The starting design is a nanobody (VHH) modelled against a peptidyl-prolyl cis-trans isomerase from flowering plants (Mesangiospermae). The target sequence may represent a single domain.

Target sequence: MSSRDQVKASHILIKHQGSRRKASWKDPEGKVIMTTTREAAAEQLKSIREDILSGKANFEDVATRVSDCSSAKRGGDLGPFGRGQMQKPFEEATYALKVGDISEIVDTDSGVHIIKRTA

Starting nanobody: QWQLVESGGGLVQAGGSLRLSCTASGFTFSIDAYGWYRQTAGNEREWVAAIYDNGFANYADSVKGRFTISRDNAKNTVYLQMNSLKPEDTAVYYCAALSDLYPSYSGDGGYWGQGTPVTVSS

Folding the sequences together gives this model.
Amino acid sequence: MSSRDQVKASHILIKHQGSRRKASWKDPEGKVIMTTTREAAAEQLKSIREDILSGKANFEDVATRVSDCSSAKRGGDLGPFGRGQMQKPFEEATYALKVGDISEIVDTDSGVHIIKRTA
Amino acid sequence: QWQLVESGGGLVQAGGSLRLSCTASGFTFSIDAYGWYRQTAGNEREWVAAIYDNGFANYADSVKGRFTISRDNAKNTVYLQMNSLKPEDTAVYYCAALSDLYPSYSGDGGYWGQGTPVTVSS
Repeated sequence: MSSRDQVKASHILIKHQGSRRKASWKDPEGKVIMTTTREAAAEQLKSIREDILSGKANFEDVATRVSDCSSAKRGGDLGPFGRGQMQKPFEEATYALKVGDISEIVDTDSGVHIIKRTA
Repeated sequence: QWQLVESGGGLVQAGGSLRLSCTASGFTFSIDAYGWYRQTAGNEREWVAAIYDNGFANYADSVKGRFTISRDNAKNTVYLQMNSLKPEDTAVYYCAALSDLYPSYSGDGGYWGQGTPVTVSS
């Protein structure tokens, strides 16, 4: 039986003052997160995306340093997942990507993301 | 169906110690972080400590140096060791499983247990 409709992805998450949980492994008291606007987080991530697409930066290296998700220790790797598992905007954006592509900025209740589909 | 079951609460004299446990089961996805929260009657739930899957732990100022959070991934269990307990630590203690990617029933990214009461007598 083939893998059901699963995908693999990596991501970079930047949390902001609107995030549903305003703390992370790198900002455990939320000091930076609570003073970061959604707009600033999105602009930072847009700049990161441009650097990655132009070859100036490596997605996994940036994820390790920047991402507010604990997947940062794995270069942003989330491994495989299927429909019905992740927050809906994240799922929809991932399934819409071709393998190898990096999404535009994706907004979820957790913050703003860019997503790289790896399978 | 997922569950978080807290245990280890009880009555203890000031200056004493308790160890709370929280066992996770039935999750179809990995838990990114666990947290301990506490609540007294008439008040909002207060964050106490968190431990992330990269091993980092953090604590509320009111418990730093007295409480330690740890996890045993083989047992799907998180612990809160509470030392030098004070009467103001009296509360119902709740375990939370935290995810940044999965939907949350509570709206804060947390999945909550039913709580274990702790009473610290003077």

Residues are numbered sequentially along each chain, without an antibody numbering scheme. All structures and effects described here are computed predictions, not measurements, and real binding may differ.

The nanobody engages the target mainly through CDR3. Its L101 sits among target H11, L78, M86 and F90 and forms a main-chain hydrogen bond with Q87. Beside it, binder D100 forms salt bridges with target K15 and R21, and binder L98 lies against R21. CDR2 covers target S24, W25 and P28 and extends to the helical residues S70, K73 and R74. Each mutant is compared with its parent, the best design up to that point.

## Mutant 1: Y52→E, F56→Y, Y102→L, Y105→R

In CDR2, Y52 rests on target S24 and W25, and F56 on P28. In CDR3, Y102 lies against target Q85 and M86, while Y105 has no stable contact. Predicted binding is improved, and this mutant becomes the parent.

E52 keeps the S24 and W25 contacts, reaches P28, hydrogen-bonds to the W25 backbone and forms a salt bridge with target R21. Y56 stays on P28, L102 leaves Q85 and M86, and R105 finds no steady partner. Elsewhere, binder D32 and N54 gain hydrogen bonds, while D53 loses its salt bridge with target R74. The new charge pair plausibly contributes, but this mutant cannot separate the four replacements.

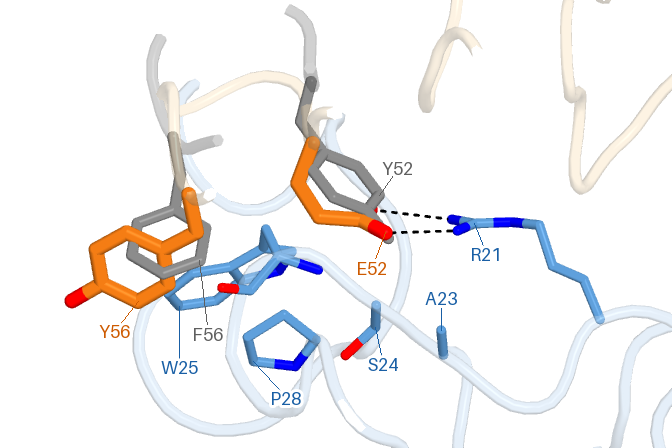
Y52→E and F56→Y near target R21, S24, W25 and P28, with old side chains gray, new ones orange and target residues blue. Only one of the repeated predictions is pictured each time, with dashes for its possible hydrogen bonds; the text goes by what most predictions agree on, which may be fewer bonds.

## Mutant 2: S106→T

S106, in CDR3, makes no lasting contact with the target. Predicted binding is essentially unchanged, and the parent is kept. Threonine also stays clear of the target, so its extra methyl group probably has little to act on.

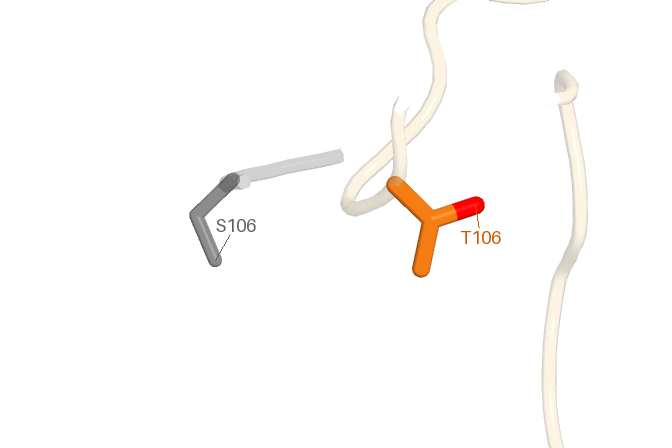
S106→T, with the parent overlaid on the new pose and no target residue close enough to draw.

## Mutant 3: E52→V

E52 pairs with target R21 and contacts S24, W25 and P28. Valine here is expected to hurt greatly and is not retained.

V52 only grazes P28. Short and nonpolar, it can form neither the salt bridge nor the hydrogen bond to the W25 backbone, which likely explains the loss. New hydrogen bonds from binder Y56 to target E29 and from binder S104 to target D109 do not compensate.

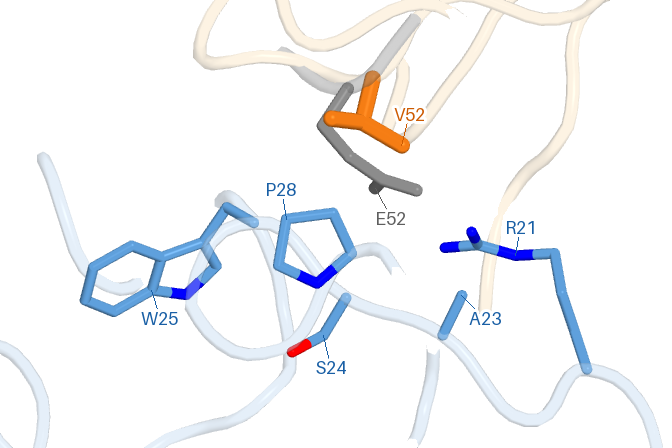
E52→V beside target R21, A23, S24, W25 and P28.

## Mutant 4: G110→A

G110 lies late in CDR3, without a steady target contact. The mutant is expected to be a stronger binder and becomes the parent. Alanine gains no contact, so the interface offers no direct explanation. It may restrict the backbone and favor the loop's bound shape.

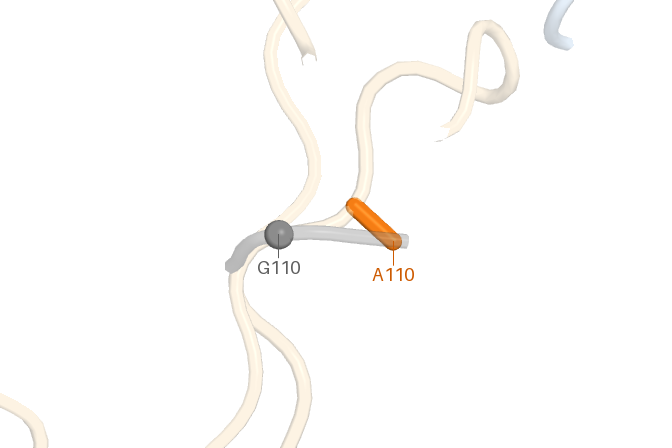
G110→A, with the parent overlaid on the new pose and no target residue within drawing range.

## Mutant 5: L98→I

L98, in CDR3, lies against target R21. Predicted binding is sharply reduced, so leucine stays. I98 still touches R21, and the contacts do not account for the change. Branching closer to the backbone may disturb the loop, or the fit of an arginine that binder E52 and D100 both engage.

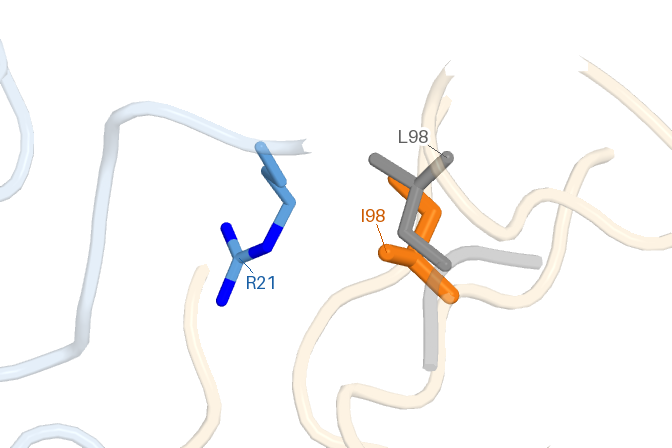
L98→I next to target R21.

## Mutant 6: L101→W, S104→I

L101 occupies the pocket formed by target H11, L78, M86 and F90, while S104 brushes R20. This pair is expected to give a much weaker binder and is discarded.

The mutant cannot be placed reliably on the target. Tryptophan may be too bulky for a pocket that accommodates leucine, although a contribution from S104→I cannot be excluded.

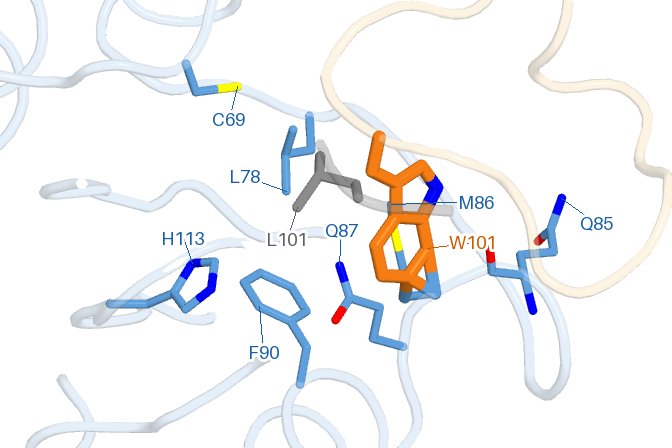
L101→W with target residues including L78, M86, Q87, F90 and H113.

## Mutant 7: E52→T, G107→Q

E52 bridges to target R21 and rests on S24 and W25, whereas G107 in CDR3 only skims R20. Predicted binding is greatly reduced, and the parent stands.

T52 has no stable target contact, and Q107 remains marginal. Loss of the glutamate's interactions is the likelier cause, as with valine, though the loop may also need glycine's flexibility at 107.

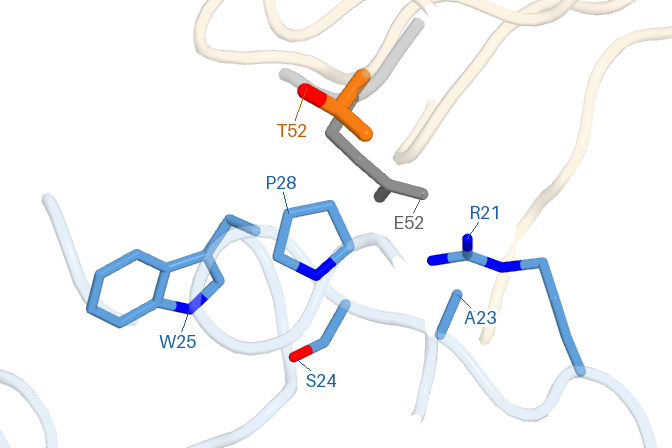
E52→T near target R21, S24, W25 and P28.

## Mutant 8: N58→D, D108→S

N58 in CDR2 lightly touches target P28 and E29, and D108 in CDR3 lightly touches R20. Together the replacements are expected to hurt severely, and neither is kept.

D58 loses steady contact, S108 remains at the edge of R20, and binder S30 gains hydrogen bonds to target S70 and R74. Repulsion between D58 and target E29 is a reasonable explanation, but the two replacements are not separated.

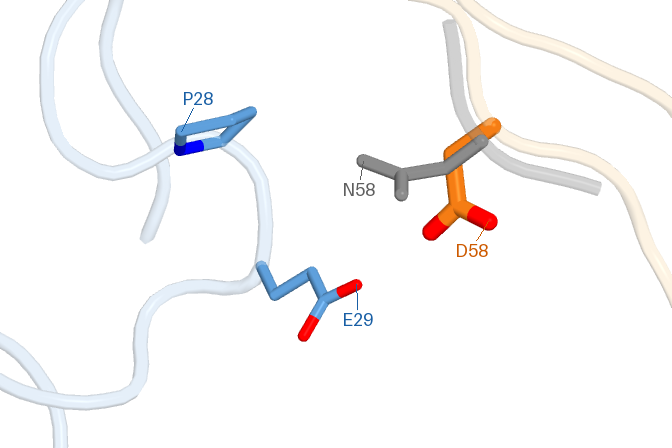
N58→D with target P28 and E29.

## Mutant 9: S99→D

S99 in CDR3 hydrogen-bonds to target R20 through its backbone. Predicted binding is reduced, and serine is retained. D99 makes the same bond, so the cause is not evident from the contacts. A second carboxylate beside binder D100 may be unfavorable for the loop.

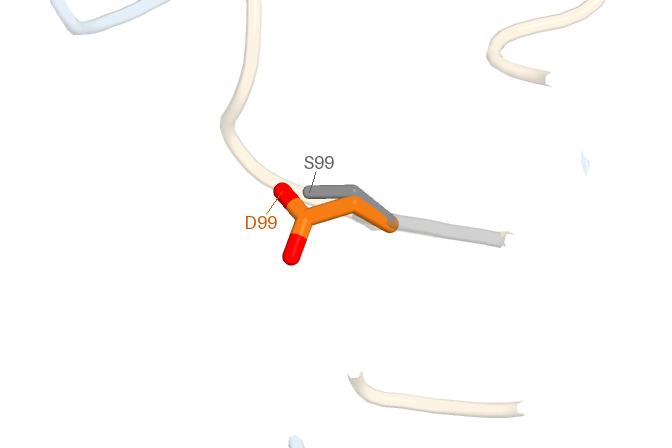
S99→D, with no target residue near enough to be shown.

## Mutant 10: E52→Y, N58→Y

E52 contacts target R21, S24 and W25, while N58 sits at the fringe of P28 and E29. A much weaker binder is expected, and the parent is kept.

Y52 still covers S24 and W25 but lacks the salt bridge. Y58 lies on W25 and P28 and bonds to the W25 backbone, while binder D53 and N54 lose their packing against S70 and W25, respectively. The two rings may crowd neighboring CDR2 residues, compounding the loss of charge.

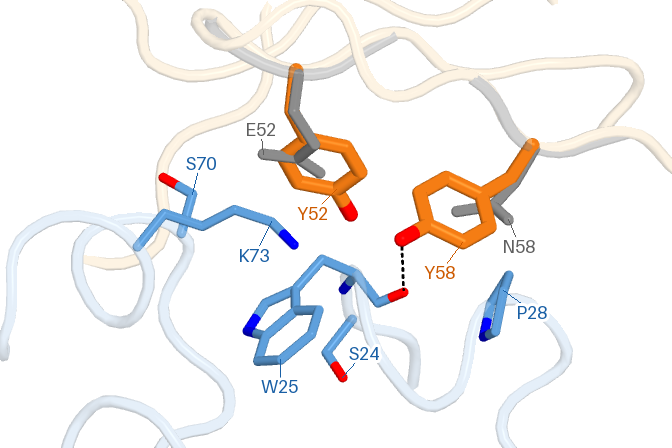
E52→Y and N58→Y near target S24, W25, P28, S70 and K73, with the parent overlaid on the new pose.

## Mutant 11: E52→Y

Here the starting tyrosine alone replaces the glutamate that pairs with target R21. The reversion is expected to hurt and is not carried forward.

Contact with S24 and W25 persists, but the salt bridge disappears, as does the packing of binder D53 on target S70. This isolates a benefit of glutamate over tyrosine, probably through its charge. The penalty is smaller than in mutant 10, suggesting that N58→Y adds harm there despite its new contacts.

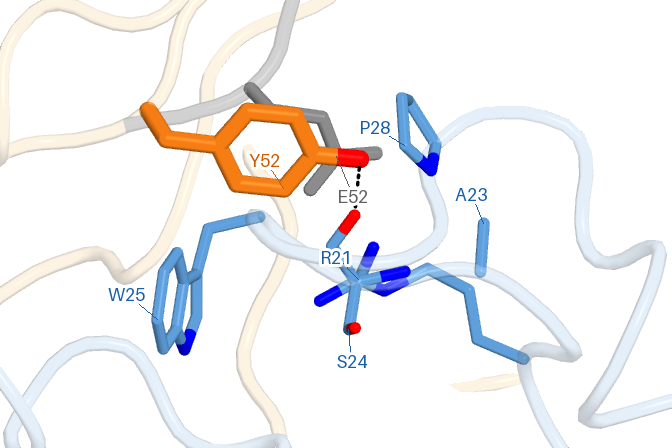
E52→Y beside target R21, S24, W25 and P28.

## Mutant 12: E52→D, D100→E, L102→M, P103→T

E52 and D100 both pair with target R21, and D100 also with K15. The L102 backbone bonds to target R20, and P103 rests on M86. Predicted binding is reduced, so the parent remains.

E100 keeps both salt bridges, M102 keeps the backbone bond, and T103 adds a main-chain bond to target Q85. D52, however, loses R21, and binder N54 leaves target W25 for K73. Aspartate may be too short at 52, although the loss cannot be assigned to one replacement.

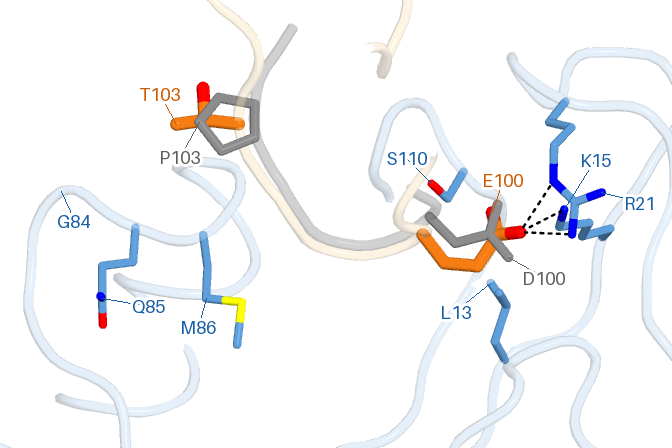
D100→E and P103→T among target L13, K15, R21, Q85, M86 and S110.

## Mutant 13: E52→G, G109→Y

E52 engages target R21, S24 and W25, and G109 in CDR3 has only glancing contact with R20. Predicted binding is strongly reduced, and both replacements are dropped.

No dependable binding orientation emerges. Removing the side chain at 52 fits the earlier losses there, and a bulky residue at 109 could also distort CDR3.

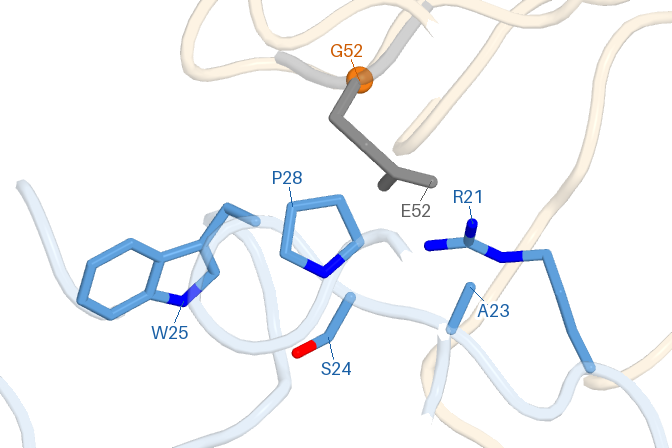
E52→G near target R21, S24, W25 and P28, with the mutant overlaid on the parent's pose.

## Mutant 14: D32→M

D32 in CDR1 hydrogen-bonds to both the backbone and the side chain of target S70. Methionine is expected to hurt substantially, so aspartate stays.

M32 makes no steady contact, and binder N54 also loses its hold on target W25. The S70 site appears to favor a compact hydrogen-bond acceptor, which may help position CDR2 as well.

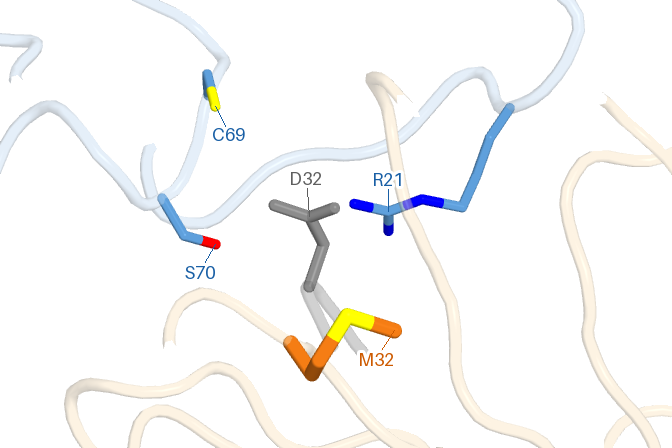
D32→M with target R21, C69 and S70.

## Mutant 15: F29→G, D32→R, L98→H, G107→K

In this parent, F29 of CDR1 lies against target L78, F81 and M86. Binder D32 bonds to S70, L98 rests on R21, and G107 grazes R20. The mutant is expected to be a far weaker binder and is set aside.

Its placement is too uncertain for contacts to be assigned. Positions 32 and 98 are already sensitive to single replacements. Removing an aromatic ring and adding positive charge near a basic surface may add to the cost.

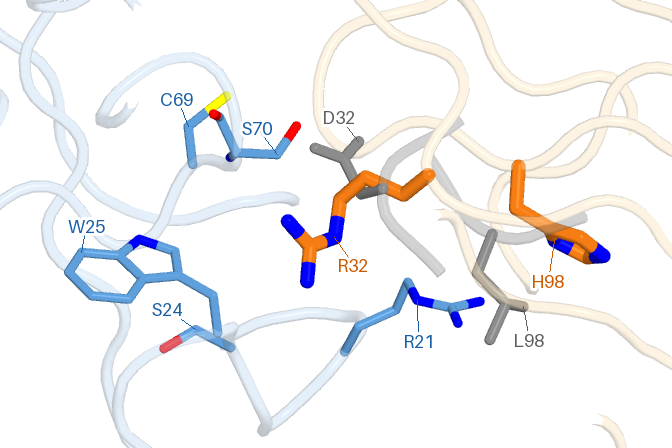
D32→R and L98→H with target R21, S24, W25, C69 and S70.

## Mutant 16: S106→T, D108→G

Within CDR3, S106 has no stable target partner and D108 only brushes R20. Predicted binding is improved, and both replacements pass into the new parent.

Neither new residue gains a contact, but binder S104 now hydrogen-bonds to target R20 and D109, and binder S30 to target R74. Glycine may let the loop settle more favorably. The neutral result for S106→T in an earlier parent points toward D108→G, though a joint effect remains possible.

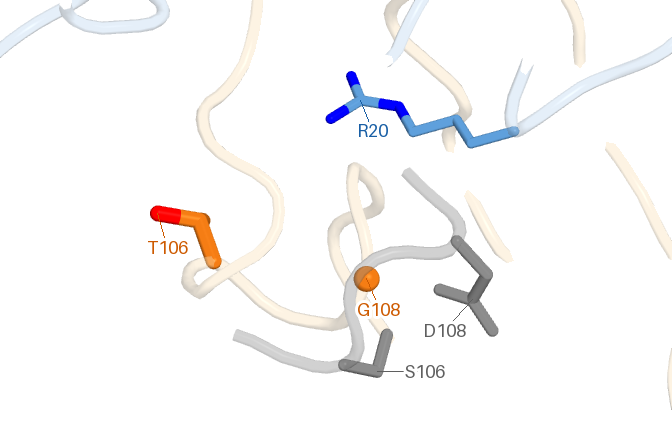
D108→G and S106→T with target R20.

## Mutant 17: E52→Y, Y56→F, L98→I, L102→Y

E52 and L98 both contact target R21, Y56 rests on P28, and the L102 backbone bonds to R20. The combination is expected to hurt greatly and is not adopted.

The nanobody shifts on the target. Y52 touches W25 without a salt bridge, F56 leaves P28, and I98 scarcely reaches R21, although Y102 gains M86. Binder S30 and D32 also lose hydrogen bonds. E52→Y and L98→I are each unfavorable alone, so a weakened hold on R21 probably contributes.

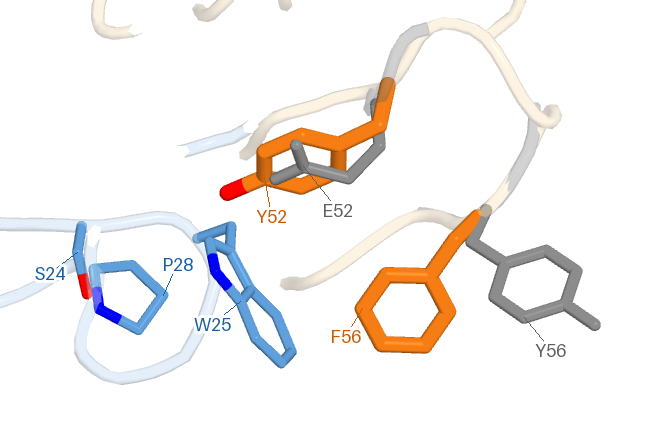
E52→Y and Y56→F near target S24, W25 and P28, with the parent overlaid on the new pose.

## Mutant 18: E52→V, N54→I, Y56→F, L102→M

E52 pairs with target R21, and N54 lies on W25 and bonds to its backbone. Y56 and L102 contact target P28 and R20, respectively. Predicted binding is much reduced, and the parent is retained.

F56 and M102 preserve their predecessors' contacts. V52 and I54 both touch W25, but the salt bridge and backbone bond are gone, as is the bond from binder S104 to target D109. Nonpolar contact seems a poor substitute here, consistent with E52→V alone.

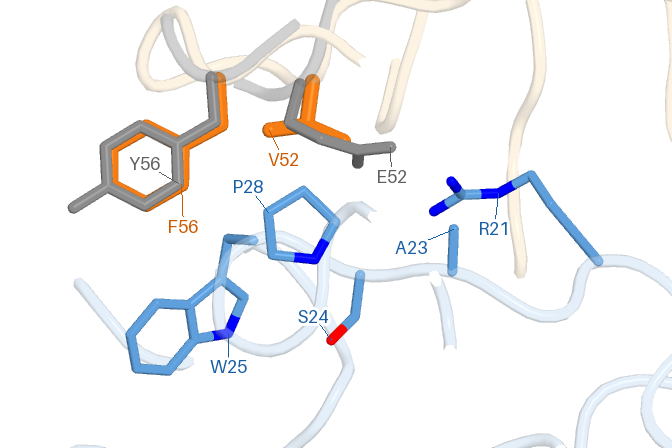
E52→V and Y56→F beside target R21, S24, W25 and P28.

## Final design and target preferences

The best design is mutant 16, which carries Y52→E, F56→Y, Y102→L, Y105→R, S106→T, D108→G and G110→A. Its predicted binding is greatly improved over the start, and its interface is modelled with confidence.

Final nanobody: QWQLVESGGGLVQAGGSLRLSCTASGFTFSIDAYGWYRQTAGNEREWVAAIEDNGYANYADSVKGRFTISRDNAKNTVYLQMNSLKPEDTAVYYCAALSDLLPSRTGGGAYWGQGTPVTVSS

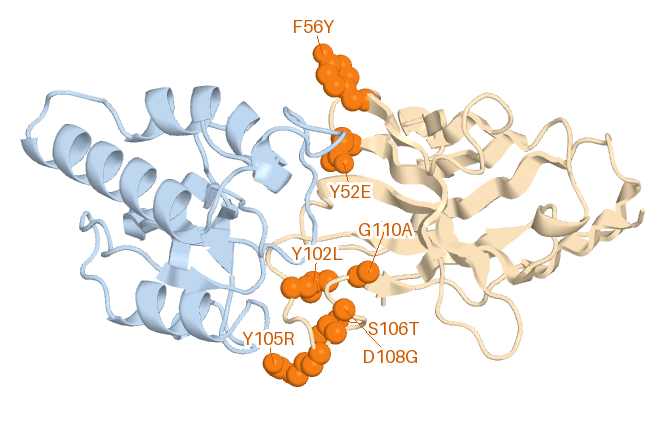
The final complex, with the target pale blue, the binder pale orange and side chains that differ from the start as orange spheres.

The predictions favor a binder that surrounds target R21, with glutamate at 52, aspartate at 100 (also paired with K15) and leucine at 98. Both charge and reach appear to matter at 52, since no alternative tried shows the salt bridge. Binder L101 supplies a medium-sized hydrophobic side chain to the pocket of target H11, L78, M86 and F90.

Around this core, the favored design uses small polar residues: binder D32 bonds to target S70, N54 to the W25 backbone, S30 to R74, and S104 to R20 and D109. Binder Y56 adds an aromatic ring against target P28. Alanine at 110 and the T106 and G108 pair are also favored, possibly through loop shape.

The predictions disfavor replacing E52, and they disfavor isoleucine at 98, methionine at 32 and aspartate at 99. Tryptophan at 101 and aspartate or tyrosine at 58 also look unfavorable, although that evidence comes from combined replacements. Added contacts elsewhere do not offset the loss of the salt bridge between binder E52 and target R21 in any mutant modelled.